# Substitutions in a minibinder against a bacterial ester cyclase

The target was a bacterial ester cyclase, possibly a single domain of it, with this sequence: MTEMETQNLGVARQFVEQFLGQGNVSIAEEILDENIQVTTGLKPDAPIDGSEEYQQIFSSFFDAFPPVSQLMIEDIFAANDRVVVRFRSEQRHAKDFFGVAATNRTIVFIETHVMRLQSGKIVENVVSATNLEFEMLMAPVLTPLILQ

The starting minibinder had this sequence: MSRYSFFGFSEEDMARLARAAREARDNGFSDEYLDKLVEVVIELLRKYPSSGLSGYQRRIKRGLLNLVDEGDMDFFKFIVKNMAKKYLEELER

A model of the two together, with the target as the first chain:
């Protein structure tokens, strides 16, 4: 594994464990490019454009769906300027989110993130997920955006 | 235009669903009327084949029916109620 790949792996692990797993968006200036592009089911109509928007959207999601246990990394590896992470996170639907009333249900999130890094910062994050219960819960809100 | 047409229901069955949804809403989504709406939704989800649906549509339909099969009715009813509210908003716009 190259020195660049080792450094990129460290940045990605920090992102997954702190930003995603703890909702610590304050580290974004250190690890996310200002103009990061994020493709995610949280915003299915268009990629999130920039770190500020990503922090805002993710903080809102995390506040409504706090974890009930530590996020579990299932796979992580670097190849060239990419890092791939697969994780499992159990999160409770504790607050209203986009007009969907809190259910207090624990929802399992299983996600794969393919990140591209440049100069020690994440510049692109493409999220693939099998979050079926979240999709069913949010279908009244998200289906018009997905099917347009 | 509606979430339930999303599953390939006929115009006749969509009208039946709309009547059940309106009745449930007009009665405050009380347990009695929500249960009646839920029965219609389950019947319709089971009536139509999935072969003409997109992958996304099939995944949502399968997930909903799995909740029923597993007896997770509180979650299923919450989803049905929210879909019904949104459907009626769209019809009455």
């Amino acid at each position: 594994m190259t020195e660049m790949e080792t450094q990129n792996l460290g940045v990605a692990r920090q992102f997954v464990e702190q930003f995603l797993g703890q909702g610590n968006v304050s580290i974004a200036e250190e690890i996310l490019d200002e103009n990061i592009q994020v493709t995610t089911g949280l915003k299915p109509d268009a990629p999130i454009d920039g770190s500020e928007e990503y922090q805002q959207i993710f903080s809102s999601f995390f506040d409504a769906f706090p974890p009930v246990s530590q996020l579990m990394i299932e796979d992580i590896f670097a190849a060239n300027d990419r890092v791939v992470v697969r994780f499992r996170s159990e999160q409770r639907h504790a607050k209203d989110f986009f007009g969907v009333a809190a259910t207090n249900r624990t929802i399992v999130f299983i996600e794969t993130h393919v990140m591209r890094l440049q100069s020690g910062k994440i510049v692109e994050n493409v999220v693939s997920a099998t979050n079926l219960e979240f999709e069913m819960l949010m279908a009244p809100v998200l289906t018009p955006l997905i099917l347009q | 235009m509606s979430r339930y047409s999303f599953f390939g229901f006929s115009e006749e069955d969509m009208a039946r669903l709309a009547r059940a949804a309106r009745e449930a809403r007009d009665n405050g989504f009380s347990d009695e009327y929500l249960d009646k709406l839920v029965e219609v939704v389950i019947e319709l989800l089971r009536k139509y084949p999935s072969s003409g649906l997109s992958g996304y549509q099939r995944r949502i339909k399968r997930g909903l029916l799995n909740l029923v099969d597993e007896g997770d009715m509180d979650f299923f009813k919450f989803i049905v109620k929210n879909m019904a509210k949104k459907y009626l908003e769209e019809l009455e716009r």

All structures and binding outcomes described here were computed, not measured.

Trial 1. Two binder residues were changed together, Phe6 to Leu and Arg59 to Ala. Phe6, in the N-terminal loop, lay against the target's Thr143 and Leu147, while Arg59, in helix 3, rested on the target's Leu132 and formed a salt bridge with its Glu135. Predicted binding was reduced, so the starting design remained the template. Leu6 kept only the Thr143 contact, and Ala59 had no salt bridge and scarcely reached Leu132. Both new side chains were smaller and both gave up interactions, so either could have been responsible.

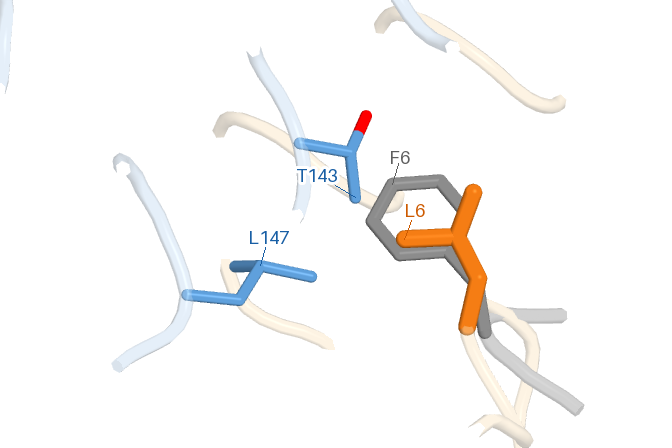
Phe6 to Leu beside the target's Thr143 and Leu147, with the old side chain in gray, the new one in orange and target residues in blue. The close-ups each come from a single predicted structure, whose polar contacts are dashed; the text follows the consensus of the predictions, so the two can differ.

Trial 2. The substitution was Leu45 to Met, at a position in the binder's helix 2 that had no consistent contact with the target. The calculation favored it, and this variant became the template. Met45 also stayed clear of the target, but contacts changed elsewhere: the binder's Tyr4 met the target's Leu147, Tyr56 met Leu145, and Phe6 exchanged Thr143 for Ile146. The flexible methionine may have altered the binder's internal packing, although the contacts offered no direct explanation.

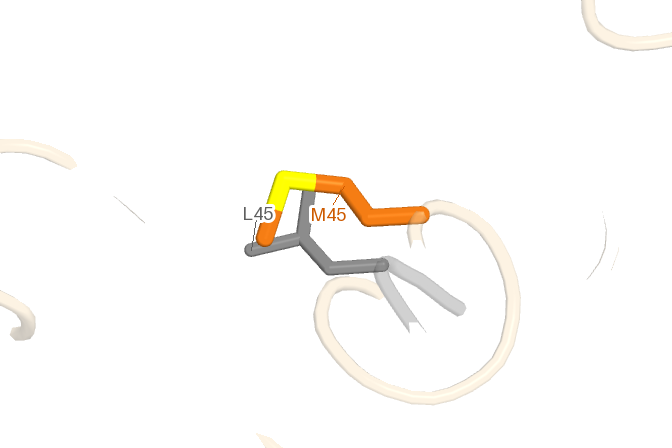
Leu45 to Met, with no target residue near enough to be drawn.

Trial 3. Leu67 to His altered a residue in the binder's helix 3 that sat against the target's Met136. The variant ranked far lower than the template and was dropped. The calculation could no longer place the binder on the target with confidence, so no new contacts could be assigned. Methionine offers a largely nonpolar surface, and histidine's polar ring, whose nitrogens need hydrogen-bond partners, was probably a poor substitute for leucine there.

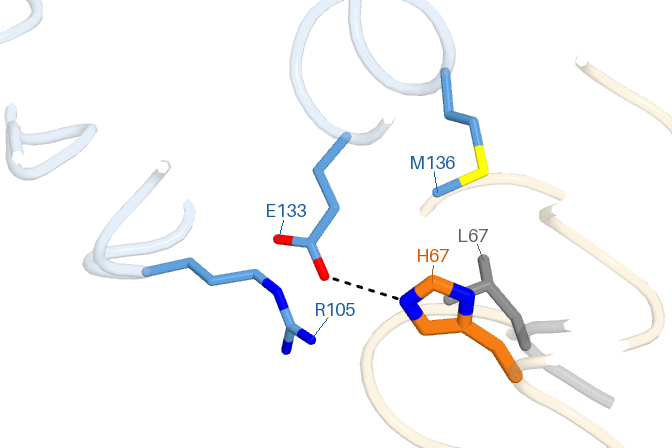
Leu67 to His, with the target's Arg105, Glu133 and Met136.

Trial 4. In the binder's helix 4, Met83 to Val replaced a side chain that touched the target's Pro140 and Ile146. This substitution was disfavored by the calculation, and methionine stayed. Val83 contacted Ala139 and Pro140, and the binder's Phe6 regained the target's Thr143. Valine is hydrophobic too, but it is shorter and branches close to the backbone, so it may have filled the space less well and been less suited to a helix.

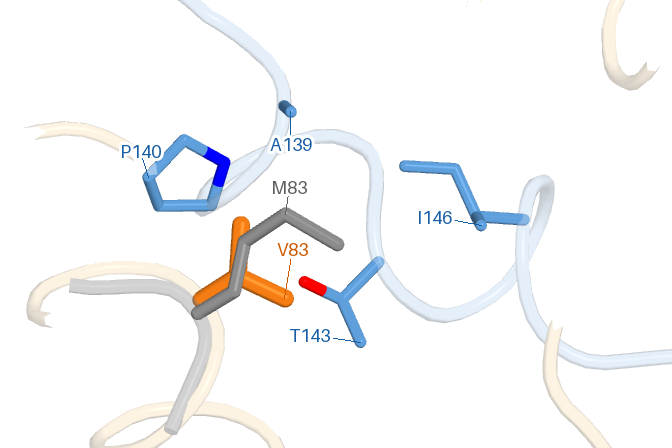
Met83 to Val, with the target's Ala139, Pro140, Thr143 and Ile146.

Trial 5. Ile60 to Arg changed a residue in the binder's helix 3 that was packed against the target's Glu135 and Met136. Predicted binding was greatly reduced, and the template was kept. No reliable bound arrangement emerged. A nearby glutamate might seem to invite arginine, but isoleucine had supplied nonpolar packing, and the cost of crowding a long, charged group beside Met136 probably outweighed any attraction to Glu135.

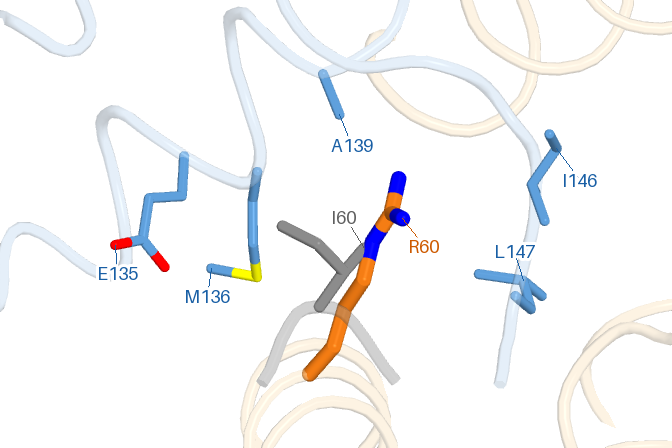
Ile60 to Arg, with the target's Glu135, Met136, Ala139, Ile146 and Leu147.

Trial 6. Two substitutions were made in the binder's helix 4, Ile79 to Val and Lys86 to Val. Ile79 rested on the target's Met136, and Lys86 only grazed its Pro140. The pair ranked far lower and was discarded. Yet Val79 still touched Met136, Val86 lay against Pro140 and Thr143, and the binder's Phe6 and Met83 picked up Thr143 and Ala139, respectively. These contacts did not explain the result. Looser packing at position 79, or valine's modest helix propensity at both sites, may have contributed.

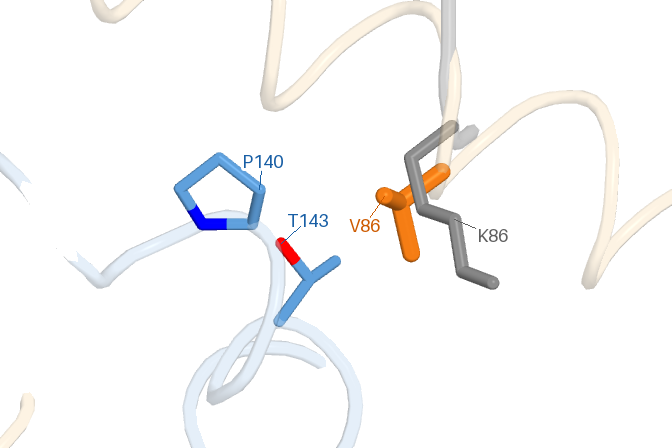
Lys86 to Val, with the target's Pro140 and Thr143.

Trial 7. This trial combined Phe6 to Ile, Gln57 to Tyr and Phe75 to Ala in the binder. Phe6 touched the target's Ile146, and Gln57, in helix 3, both touched that residue and hydrogen-bonded to its backbone. Phe75, in helix 4, lay against the target's Arg105 and Glu133. The calculation strongly disfavored the combination, which was not retained. The binder's position became uncertain. Removing two aromatic rings and a hydrogen-bonding amide could have weakened several parts of the modelled interface at once, and their effects could not be separated.

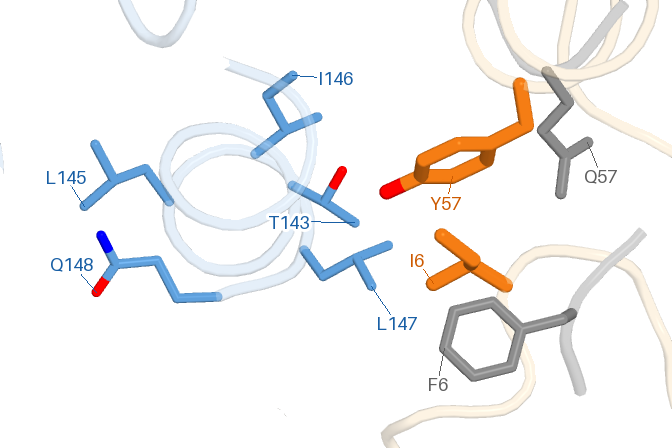
Gln57 to Tyr and Phe6 to Ile, with the target's Thr143, Leu145, Ile146, Leu147 and Gln148.

Trial 8. The binder received Phe7 to Leu, Tyr56 to Asn and Leu67 to Met. Phe7, in the loop, brushed the target's Ile146, while in helix 3 Tyr56 sat on the target's Leu145 and Leu67 on its Met136. Predicted binding was sharply reduced, leaving the template as it was. There was no trustworthy complex to inspect. Exchanging a broad tyrosine ring for a small polar amide was the most drastic change chemically, but the others could also have mattered, so the trial did not establish whether position 67 could accept methionine.

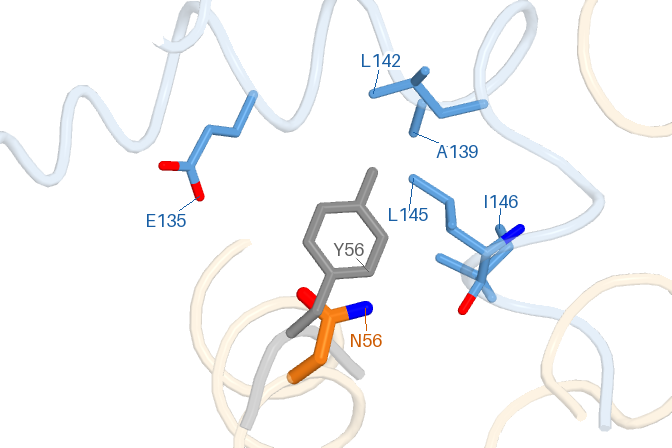
Tyr56 to Asn, with the variant laid onto the earlier design's pose near the target's Glu135, Ala139, Leu142, Leu145 and Ile146.

Trial 9. Phe78 to Tyr, Lys86 to Arg and Glu90 to Lys all fell in the binder's helix 4. Phe78 nestled against the target's Val100, Thr103 and Leu137, Lys86 lightly touched its Pro140, and Glu90 had no lasting contact. The variant ranked lower, and none of the three was kept. Tyr78 preserved the ring's contacts and added a hydrogen bond to the backbone of the target's Ala101, Arg86 packed against Pro140, and Lys90 just reached Leu147. The added contacts left the outcome unexplained. A new hydrogen bond need not repay the cost of removing water from a hydroxyl, and the charge reversal at position 90 may have disturbed the helix.

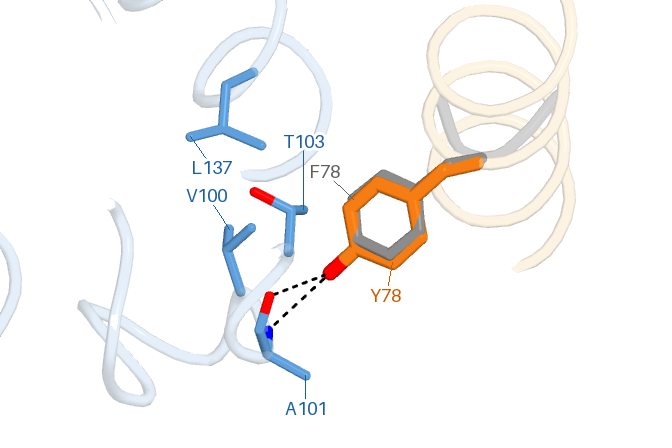
Phe78 to Tyr, with the target's Val100, Ala101, Thr103 and Leu137.

Trial 10. The substitutions were Phe7 to Tyr in the binder's loop and Asn82 to Ser in helix 4. The old residues made only glancing contact, with the target's Ile146 and Pro140, respectively. Predicted binding was essentially unchanged, and the template stayed. Tyr7 had no regular partner, and Ser82 skimmed the target's Val100 and Pro140. The binder's Tyr56 gained a hydrogen bond to Thr143, Gln57 met Leu147 and Phe78 met Ala101, while the contacts gained in trial 2 disappeared. Both positions seemed peripheral, and the gains and losses may have balanced.

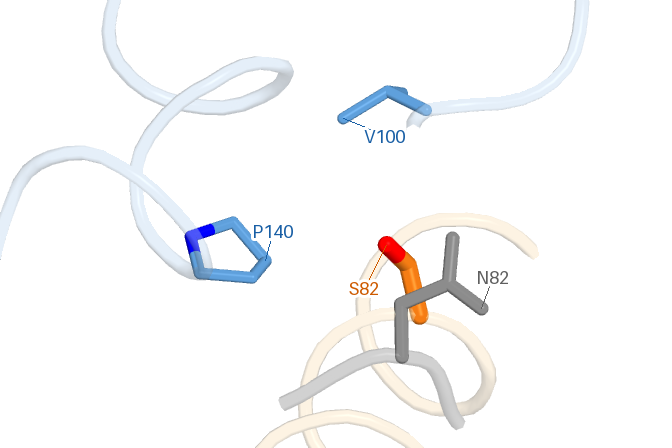
Asn82 to Ser, with the target's Val100 and Pro140.

Trial 11. Leu64 to Arg, in the binder's helix 3, was paired with Phe78 to Met. Leu64 lay on the target's Met136, and Phe78 on its Val100, Thr103 and Leu137. This variant ranked far below the template and was set aside. The calculation found no dependable binding position. A charge beside Met136 was a plausible cause, though losing the flat ring at position 78 could have added to the effect.

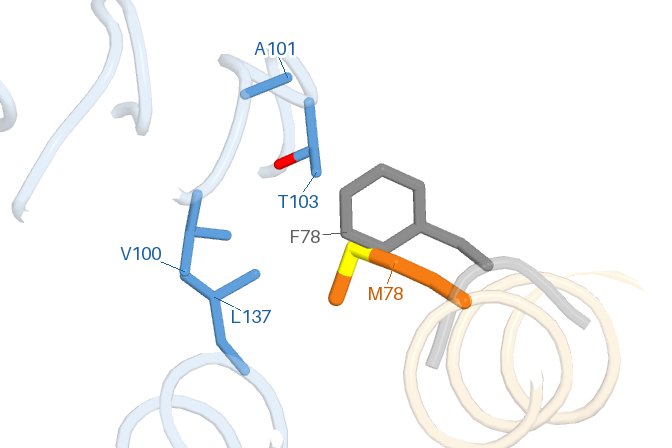
Phe78 to Met, with the variant laid onto the earlier design's pose near the target's Val100, Ala101, Thr103 and Leu137.

Trial 12. Ser5 to Asn came with Gly63 to Ala. The backbone of the binder's Ser5, in the loop, hydrogen-bonded to that of the target's Gln148, while Gly63, in helix 3, was just within reach of Leu132 and Met136. The variant ranked about level with the template and did not replace it. Asn5 lost the hydrogen bond, Ala63 settled against Met136, and the binder shifted. Its Arg3 and Tyr4 met the target's Pro144 and its Phe6 met Ala139, while the contacts from trial 2 were again lost. There was apparently room for a methyl group at position 63, with no net predicted benefit in this pairing.

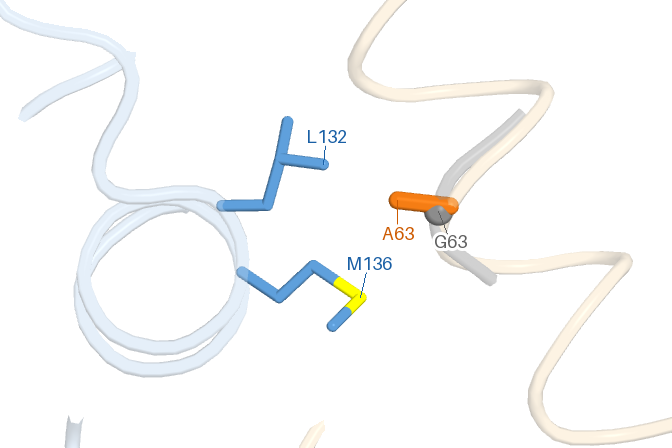
Gly63 to Ala, with the target's Leu132 and Met136.

Trial 13. This trial introduced Ala15 to Glu and Met83 to Phe. Ala15, in the binder's helix 1, had no persistent target contact, whereas Met83 touched the target's Pro140 and Ile146. Predicted binding was improved, and both substitutions entered the template. Glu15 stayed off the interface, and Phe83 lay against Ala139 and Pro140. The binder shifted, giving up the contacts from trial 2 as its Tyr56 hydrogen-bonded to the target's Thr143. Valine had touched the same two residues in trial 4 and ranked lower, which suggested that size and shape mattered. An aromatic face often packs well against proline, although a contribution from Glu15 could not be excluded.

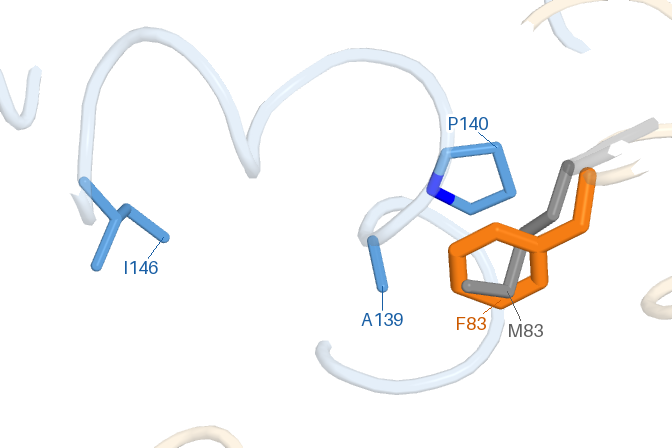
Met83 to Phe, with the target's Ala139, Pro140 and Ile146.

Trial 14. The binder was given Arg3 to Lys in the loop, Tyr33 to Asp in helix 2 and Asn82 to Gly in helix 4. Arg3 and Tyr33 had no sustained contact with the target, and Asn82 rested on its Pro140. The calculation favored this variant, making it the new template. Lys3 lay against the target's Pro144 and hydrogen-bonded to its backbone, Asp33 remained out of contact, and Gly82 only brushed Pro140. The lysine may have anchored the loop, and glycine may have made room near Pro140, but none of the three was tested alone.

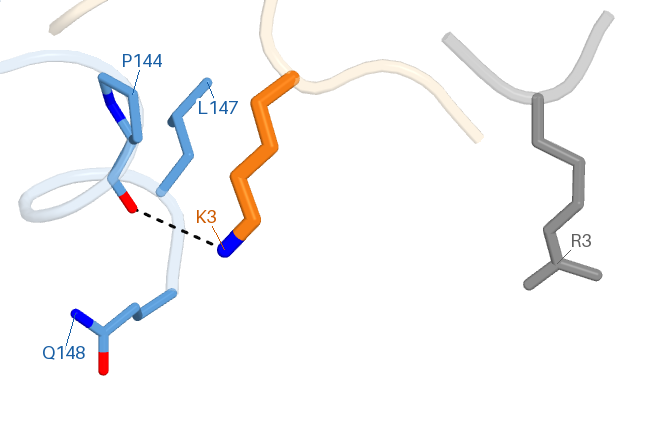
Arg3 to Lys, with the old binder laid onto the new pose near the target's Pro144, Leu147 and Gln148.

Trial 15. Leu64 to Lys replaced a leucine in the binder's helix 3 that pressed against the target's Met136. Predicted binding was greatly reduced, so leucine was retained. As with arginine in trial 11, the binder could not be positioned reliably. Here the substitution stood alone, which strengthened the inference that a long, positively charged side chain was unsuitable beside this methionine.

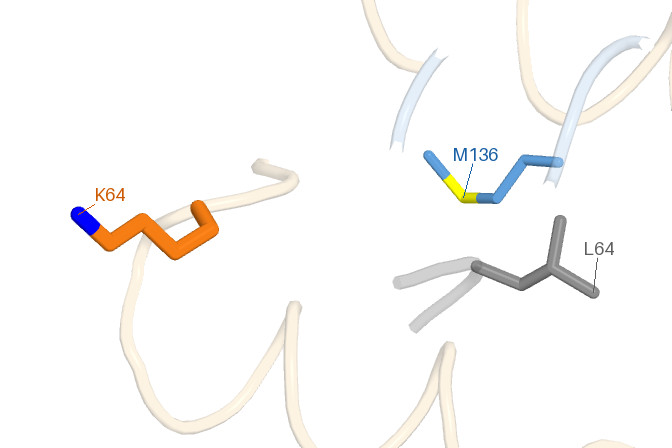
Leu64 to Lys, with the variant laid onto the earlier design's pose near the target's Met136.

The best design came from trial 14. It carried Arg3 to Lys, Ala15 to Glu, Tyr33 to Asp, Leu45 to Met, Asn82 to Gly and Met83 to Phe, ranked far higher than the starting design, and had a confidently predicted interface.

Its sequence was: MSKYSFFGFSEEDMERLARAAREARDNGFSDEDLDKLVEVVIELMRKYPSSGLSGYQRRIKRGLLNLVDEGDMDFFKFIVKGFAKKYLEELER

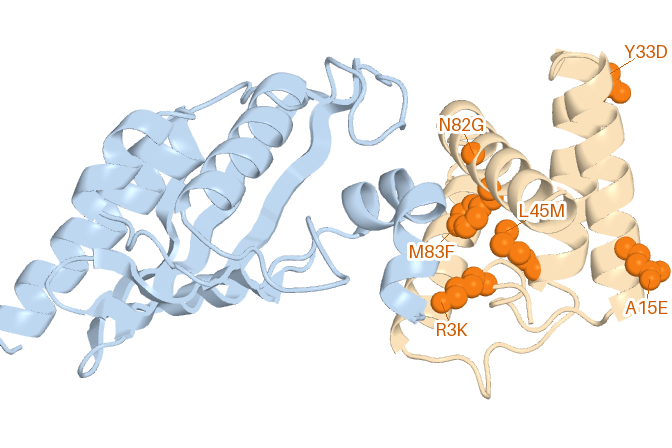
The final complex, with the target in pale blue, the binder in pale orange and the side chains that differ from the start as orange spheres.

The predictions favored, above all, a nonpolar enclosure for the target's Met136, built from the binder's Ile60, Leu64, Leu67 and Ile79. Beside it, the best design used aromatic rings: Phe75 against the target's Arg105, Glu133 and Leu137, Phe78 against Val100, Ala101, Thr103 and Leu137, and Phe83 against Ala139 and Pro140. The target's C-terminal stretch was held by the binder's Phe6 and Tyr56 around Thr143, and by Lys3 and Tyr4, which hydrogen-bonded to the backbones of Pro144 and Pro140. Salt bridges joined the binder's Arg59 to the target's Glu135 and its Asp72 to Arg105. Most of these positions were never varied alone, so their individual importance was less certain.

The clearest things to avoid, according to the predictions, were arginine at binder position 60, lysine at 64, histidine at 67 and valine at 83. The calculations favored keeping charged or polar side chains off Met136, placing a large hydrophobic side chain against Pro140, and forming polar contacts around that nonpolar center.